The target is a predicted ATPase of the PP-loop superfamily from Methanopyri. Its binding site is made mostly of loops, with some helical residues alongside.

Target sequence: MRAVALLSGGKDSTLAAHLAVEEGYELTHGLTVVPSDPESMMFHVPNADLGALVAQVMGLEPVRIRSGRDDEADIEEIARVLEGLDVDALVSGAIASRYQKERLDRLCEELGIEHVHPLWGMDPFEELELLVERGFEVMIIGVSAAGMDESWLGRRIDEDFIEDIRRLYEKYRIHPAGEGGEYETLVLDAPLFERRIVLERVEKRWDGFSGELIVEEARLMPKRR

The starting design, an 85-residue minibinder: MEELNPKEREKLYKKILQLVEKFRTAKSPDKKLQYAKKIVSFSRWLIISMLEDAEDGLSDGDKATIIEVLGYAEEAAKYVIRNLQ

A model of the two together, with the target as the first chain:
């Protein structure tokens, strides 16, 4: 079963891709949707090319789709690209958005391919523990949530992170895996990576309640032992 | 930084207003849901902070702010609940 993975560079899409390979899917391409809105690209989605970088380090062919005016345009472009790739499945990191999952389900049904979504309905703490157990190196590159300050930028997801997130969940009911946009991540290393990502130059931005690391330059390095 | 001073509370309040505007005008259901969740979370944060700092009681201005923010949280929460079903 040949599959395309939707990749954002973050933990959810990367973990979903790993779980799909464990299920026996052969990943061939990494598909990244890049925002087309100049204001969004300038102010809201500064790290848009990181999905392609992750595809590269996973040995996948990176494919970029420029986001259209609405979700329907994005779905249509994804469909057009998938038809051209002649694959059996689409892998997504969908966890909780019924709207997004149902649209991808319909897209795949119309194309006669499988929608593979291994994280759907997974407990958010279970997801975080799985990342740690599987040896993912995940860095926080965006923060926009109650109780999370500038010091969370650049932090790694480890057992201490999970403990701190549990405390914030209990107090503020933020989503522990960041599904509501509480934080954004970049996977720097994972089991299927052929090389690890080292950030050479980043710019930190903070506005008092939210912030991000903008990746200016990254280098690919050999895996650690 | 879990503790907010009055200046930080004012900034958080303004952030909530911006989120409410984005929520009400969002066309993408996924973005609208994300804004709604943040409104609920930040509203709770602001109100908890105001209550913790109100040892001598809430001012009339504080009470008005809490009532206003609870209204935003209610609007947002109704959307969140509808989209979990």

The binder's second helix lies across the site, reaching from target Tyr99 past the Ser144 to Gly147 loop to Tyr172, while its first helix meets target Phe209. All structures and binding outcomes here are computed predictions, not laboratory measurements. Each mutant is made from the running best, initially the starting design, and compared with it.

What does K11E do to predicted affinity for the target? It leaves it about unchanged. Lys11, in the binder's first helix, rests against target Phe209, and glutamate does the same. The contact probably uses the hydrocarbon stem that both side chains share, with little regard for charge.

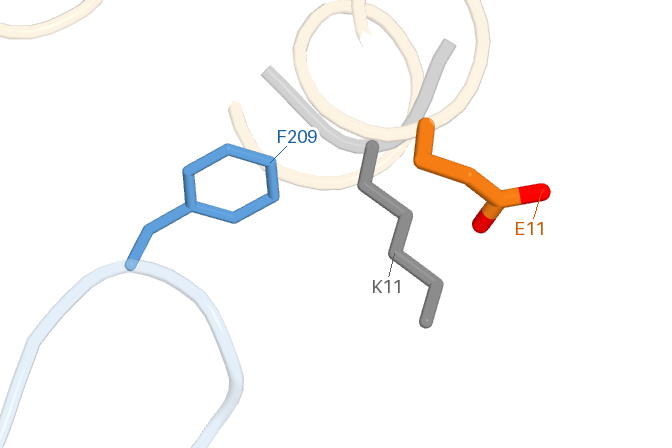
K11E beside target Phe209, with the old side chain gray, the new one orange and the target's residues blue. The close-ups each come from a single predicted structure, whose polar contacts are dashed; the description keeps to bonds found in a majority of the models.

Is the E8F mutant predicted to improve on the running best? No, it is roughly equal. Glu8 in the first helix only grazes target Phe209, whereas phenylalanine packs against it. Binder Glu2 meanwhile loses its salt bridge to target Arg167, which may offset any benefit from pairing the rings.

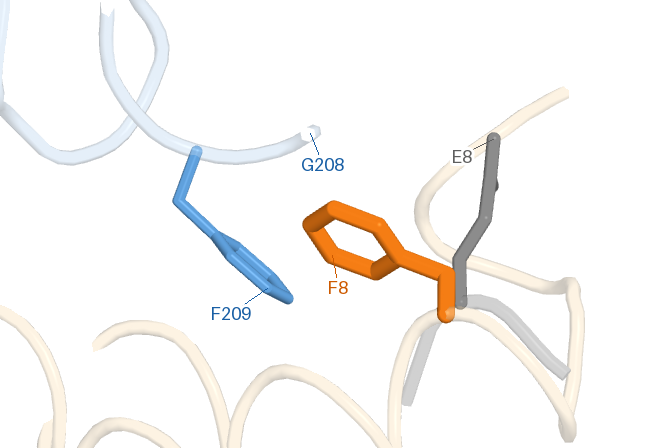
E8F with target Gly208 and Phe209.

Rank P29D against the running best: which is expected to bind more strongly? Neither; they look equivalent. Like the proline, aspartate at the start of the second helix leans on target Tyr99. It adds a backbone hydrogen bond to target Asp71 but also brings two negative charges together, and the effects may cancel.

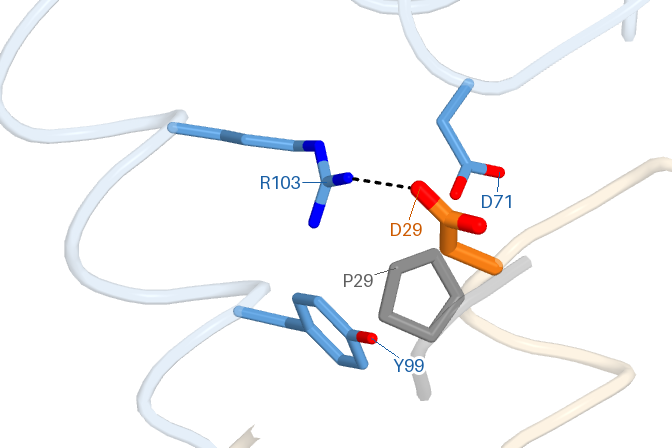
P29D with target Asp71, Tyr99 and Arg103.

Do M1Y and Q34L together favor predicted binding or disfavor it? Neither, it seems. The binder's terminal Met1 hardly reaches target Asp149, while tyrosine lies against target Gly147, Leu168 and Tyr172 and hydrogen-bonds to Lys171. In the second helix, Gln34 packs against target Gly180, but leucine merely brushes Gly181. A gain at one position could be hiding a loss at the other.

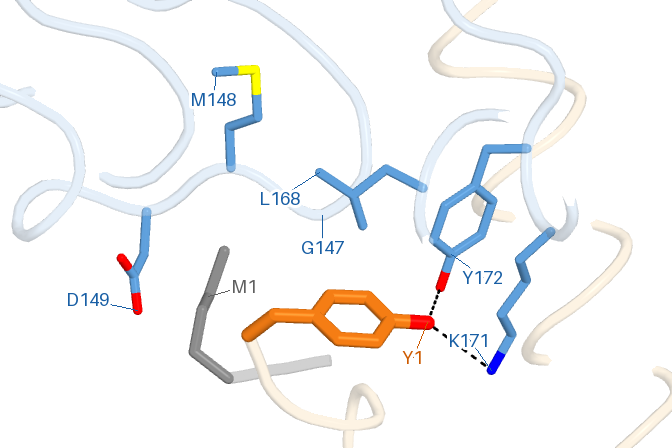
M1Y with target Gly147, Met148, Asp149, Leu168, Lys171 and Tyr172.

What do K11W and S28H do to modelled affinity? They leave it much the same. Tryptophan keeps the contact that binder Lys11 makes with target Phe209. In the loop before the second helix, histidine preserves the serine's hydrogen bond to target Asp71 and also packs against that residue. The added bulk seems tolerated without being useful.

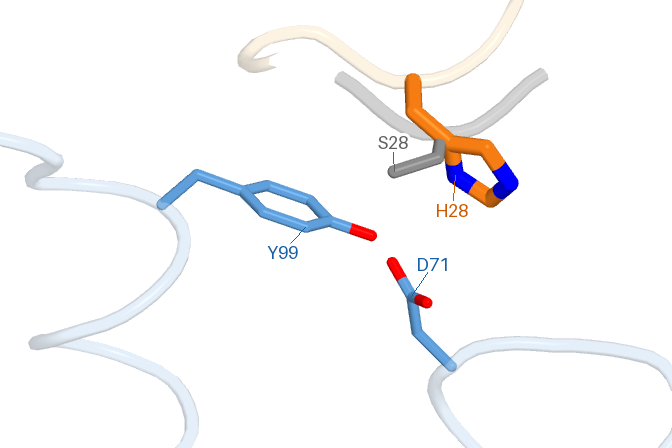
S28H with target Asp71 and Tyr99.

Is D30A predicted to be an improvement? No, the two designs are about level. Asp30 in the second helix hydrogen-bonds to target Ser97, and alanine makes no lasting contact. That bond appears dispensable, though new packing elsewhere, including binder Lys37 against target Gly180, may compensate.

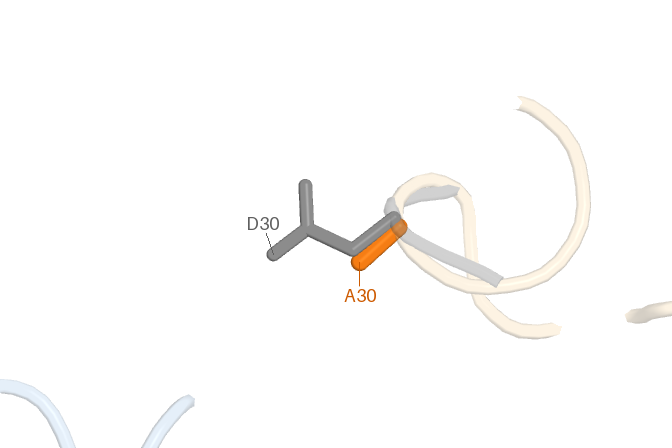
D30A, with the old binder laid onto the new pose and no target residue close enough to be drawn.

Which is predicted to bind more strongly, S28D or the running best? Neither stands out. The binder's loop trades its hydrogen bond to target Asp71 for a like charge beside it, and binder Glu2 loses its salt bridge to target Arg167. Both changes look unfavorable, so the contacts do not explain the tie.

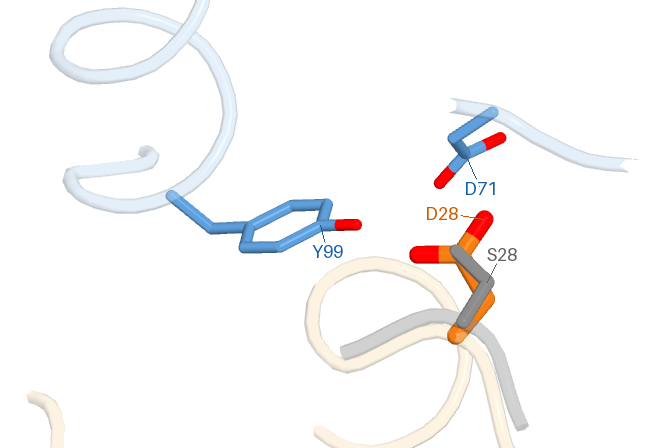
S28D with target Asp71 and Tyr99.

Does pairing S28H with P29W help or hinder computed binding? Apparently it does neither. The binder shifts, and His28 exchanges the serine's bond to target Asp71 for hydrogen bonds to Ser67, Asp74 and the Gly68 backbone. Where proline touches target Tyr99, tryptophan also covers Asp71, Ser97 and Gln100. More contact need not mean a better design, and the starting sequence remains the running best.

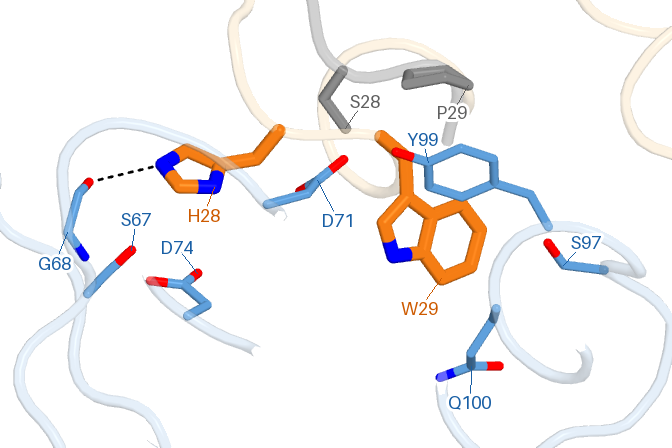
S28H and P29W with target Ser67, Gly68, Asp71, Asp74, Ser97, Tyr99 and Gln100.

What does R82E do to predicted affinity? It raises it, and this mutant becomes the running best. Neither side chain at this third-helix position holds a steady contact with the target. Elsewhere, binder Met1 and Glu2 gain hydrogen bonds to target Asp149 and Tyr172 respectively, and binder Asp30 settles against target Tyr99. The benefit seems indirect, perhaps from reducing the binder's positive charge.

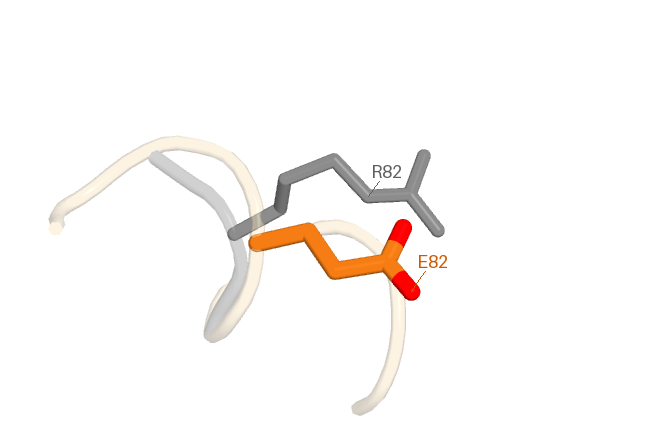
R82E, with no target residue close enough to be drawn.

Is R44M expected to improve on this running best? No, it is a step backward. Arg44 in the second helix lies against target Tyr172 and Arg173, despite the latter's like charge. Methionine removes that repulsion but holds neither contact, and binder Ile48 loses touch with target Lys171. Arginine's long reach may be worth more than its charge costs.

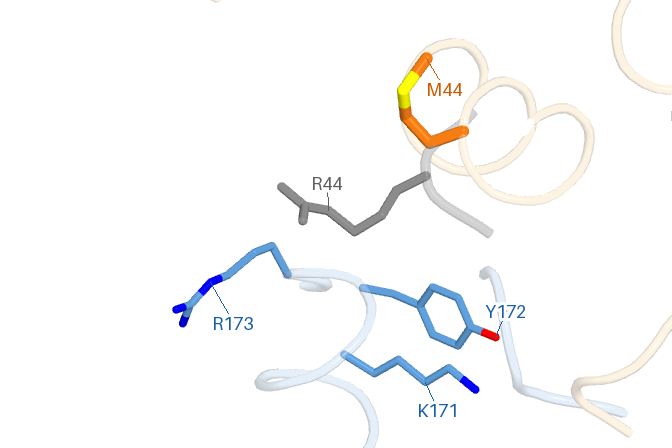
R44M with target Lys171, Tyr172 and Arg173.

Rank L4F against the running best: which has the stronger predicted binding? The running best does. Leu4, in the binder's opening loop, only skims target Phe209, and phenylalanine makes fuller contact. However, binder Met1 loses its bond to target Asp149, and binder Glu2 its links to target Arg167 and Tyr172. Fitting the ring may pull the terminus out of place.

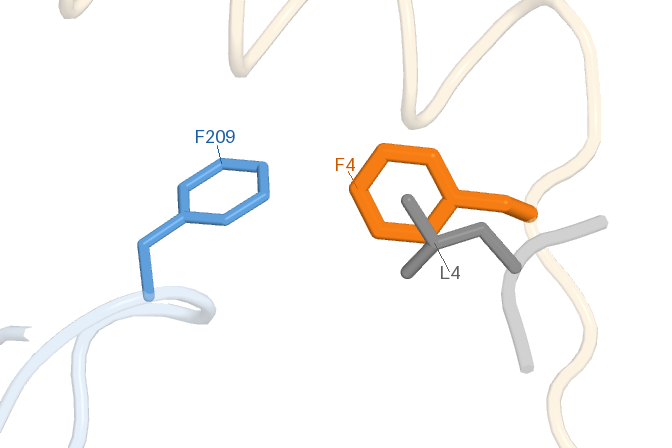
L4F with target Phe209.

Does L12E favor or disfavor modelled binding? It strongly disfavors it. Leu12 in the first helix sits against target Phe209, and with glutamate the binder can no longer be placed reliably on the target. A likely cause is the cost of burying a charge against a nonpolar ring, a cost that neighboring binder position 11 seems to escape.

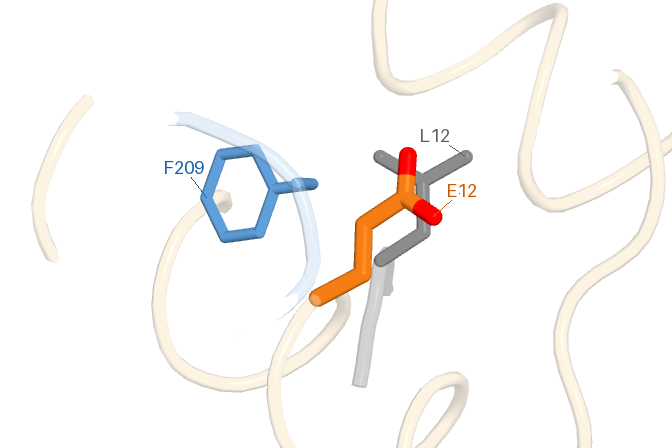
L12E with target Phe209.

What do F42N and I48L together do to expected affinity? They lower it sharply. In the second helix, Phe42 covers target Ser144, Ala145 and Ala146, while Ile48 meets target Lys171 and Tyr172. The mutant yields no dependable binding arrangement. Losing the aromatic surface is a plausible cause, but this pair cannot separate that from leucine's different branching.

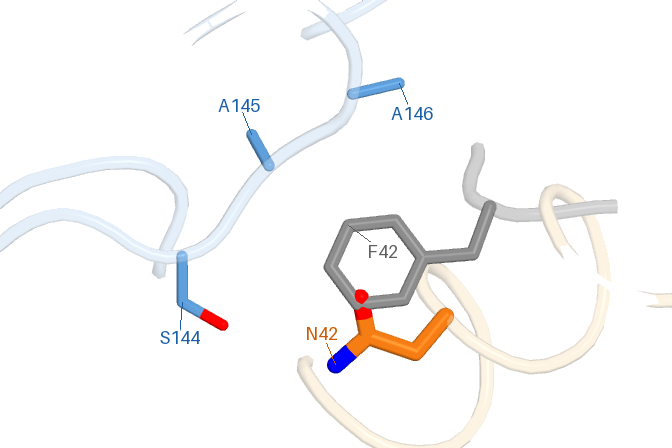
F42N with target Ser144, Ala145 and Ala146.

Is F42Q alone predicted to be an improvement? No, it is a large step backward, and the binder's placement is again uncertain. This replacement isolates binder Phe42. The small side chains of target Ser144, Ala145 and Ala146 probably offer a shallow surface that suits a broad ring much better than a flexible, polar amide.

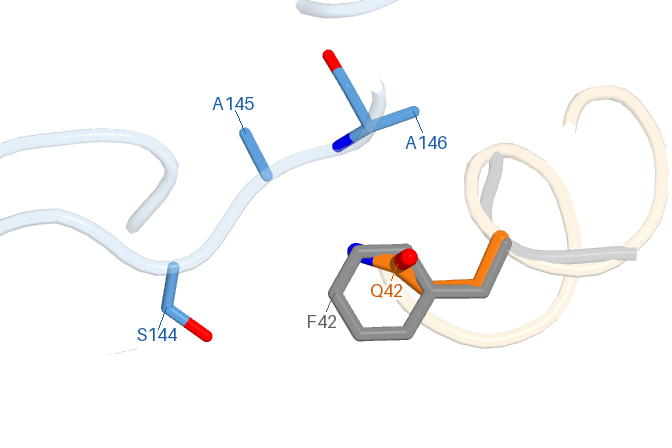
F42Q laid onto the earlier design's pose, with target Ser144, Ala145 and Ala146.

Set S28N with I81E against the running best: which is modelled to bind more strongly? The mutant appears far stronger and becomes the running best. Binder Ser28 has no stable contact in the R82E design, and asparagine restores a hydrogen bond to target Asp71. Position 81 in the third helix makes no steady contact as either isoleucine or glutamate. Binder Gln34 also gains packing against target Gly180, and binder Arg44 a hydrogen bond to the backbone of target Lys171. Neither replacement is tested alone, so the credit belongs to the pair.

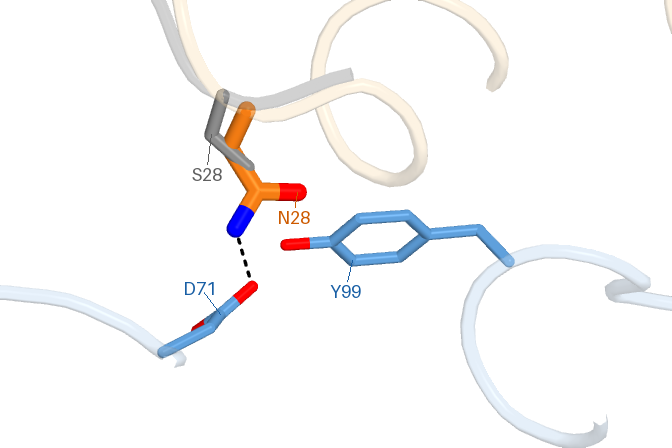
S28N with target Asp71 and Tyr99.

Does K37M favor predicted binding or disfavor it? It favors it greatly, and the replacement is carried forward. Lys37 in the second helix scarcely reaches target Glu179 and Gly180, whereas methionine nestles against both and against His175. Nearby, binder Leu33 and Ser41 gain contacts with target Ser97 and Ile174 respectively. Although the target's glutamate might suggest a positive partner, this spot seems to prefer an uncharged chain that sheds water easily and packs closely.

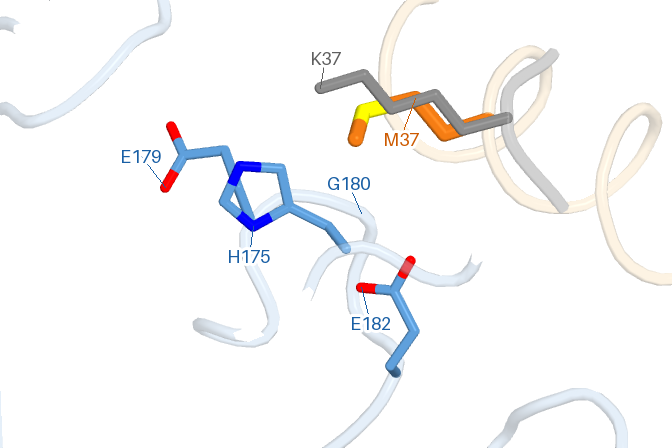
K37M with target His175, Glu179, Gly180 and Glu182.

What does P29L do to computed affinity? It leaves it essentially where it is. Leucine takes over the proline's contact with target Tyr99 at the start of the second helix. Aspartate and tryptophan also keep that contact, so it appears to ask little of the side chain.

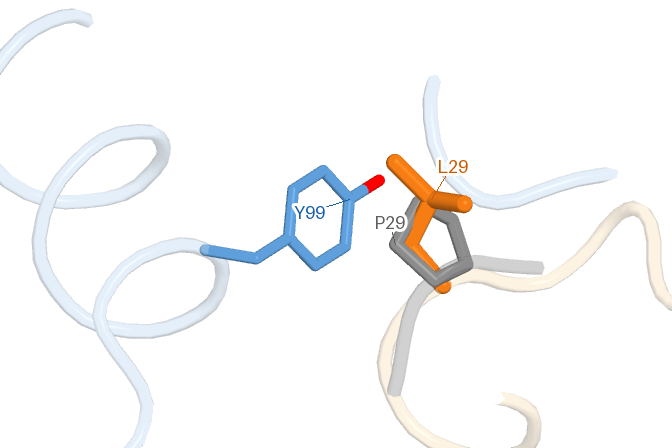
P29L with target Tyr99.

Is Q85I predicted to improve on the running best? No, they are roughly equal. The binder's terminal Gln85 touches target Ala96 and Trp120 and bonds backbone to backbone with Ala96. Isoleucine keeps all this and adds packing against target Arg98, but backbone hydrogen bonds from binder Glu81 and Leu84 to that arginine disappear, possibly cancelling the gain.

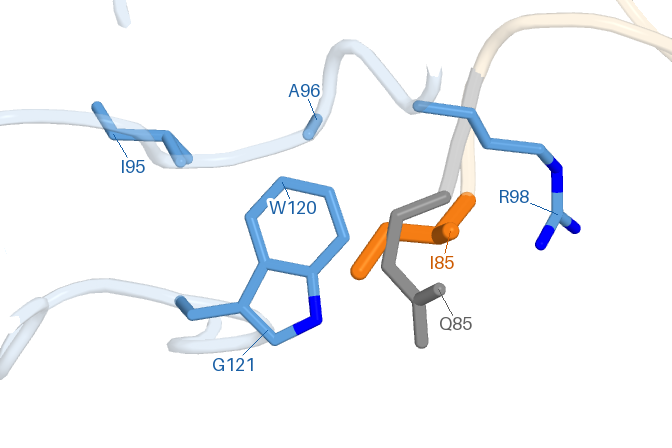
Q85I with target Ile95, Ala96, Arg98, Trp120 and Gly121.

The best design overall carries S28N, K37M, I81E and R82E. It is predicted to bind far better than the start, with a confidently modelled interface.

Its sequence: MEELNPKEREKLYKKILQLVEKFRTAKNPDKKLQYAMKIVSFSRWLIISMLEDAEDGLSDGDKATIIEVLGYAEEAAKYVEENLQ

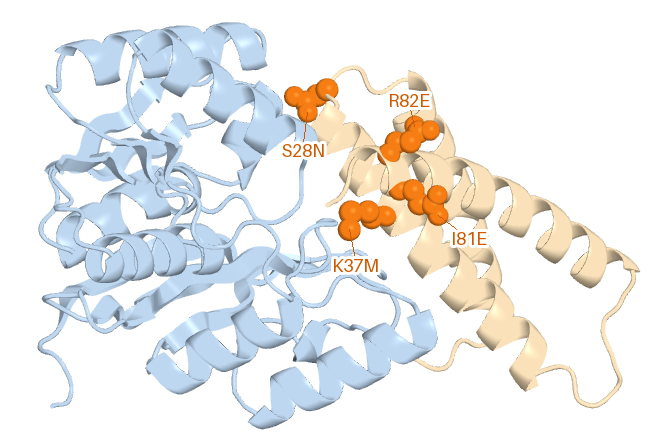
The whole final complex, with the target pale blue, the binder pale orange and the side chains that differ from the start as orange spheres.

For this target, the predictions favor a binder built around close, largely nonpolar packing. On the second helix, that means an aromatic ring at position 42 over target Ser144 to Ala146, methionine at 37 against target His175, Glu179 and Gly180, and arginine at 44 alongside target Tyr172 and Arg173. On the first helix, it means a hydrophobic residue such as leucine at 12 against target Phe209. Binder Trp45 spans target Ala146, Gly147, Tyr172 and Phe209, though no mutant tests its importance.

Around that core, the predictions favor glutamate at binder position 82 and the combination of Asn28 with Glu81. In the final model, binder Asn28 hydrogen-bonds to target Asp71, and the binder's tail holds target Ala96 and Arg98 through backbone hydrogen bonds. Binder positions 8, 11, 29, 30 and 85 tolerate the replacements tried without benefiting from them. The changes to avoid are a negative charge at 12, a polar amide at 42, methionine at 44 and a bulky ring at 4, where a local contact seems to come at the expense of others.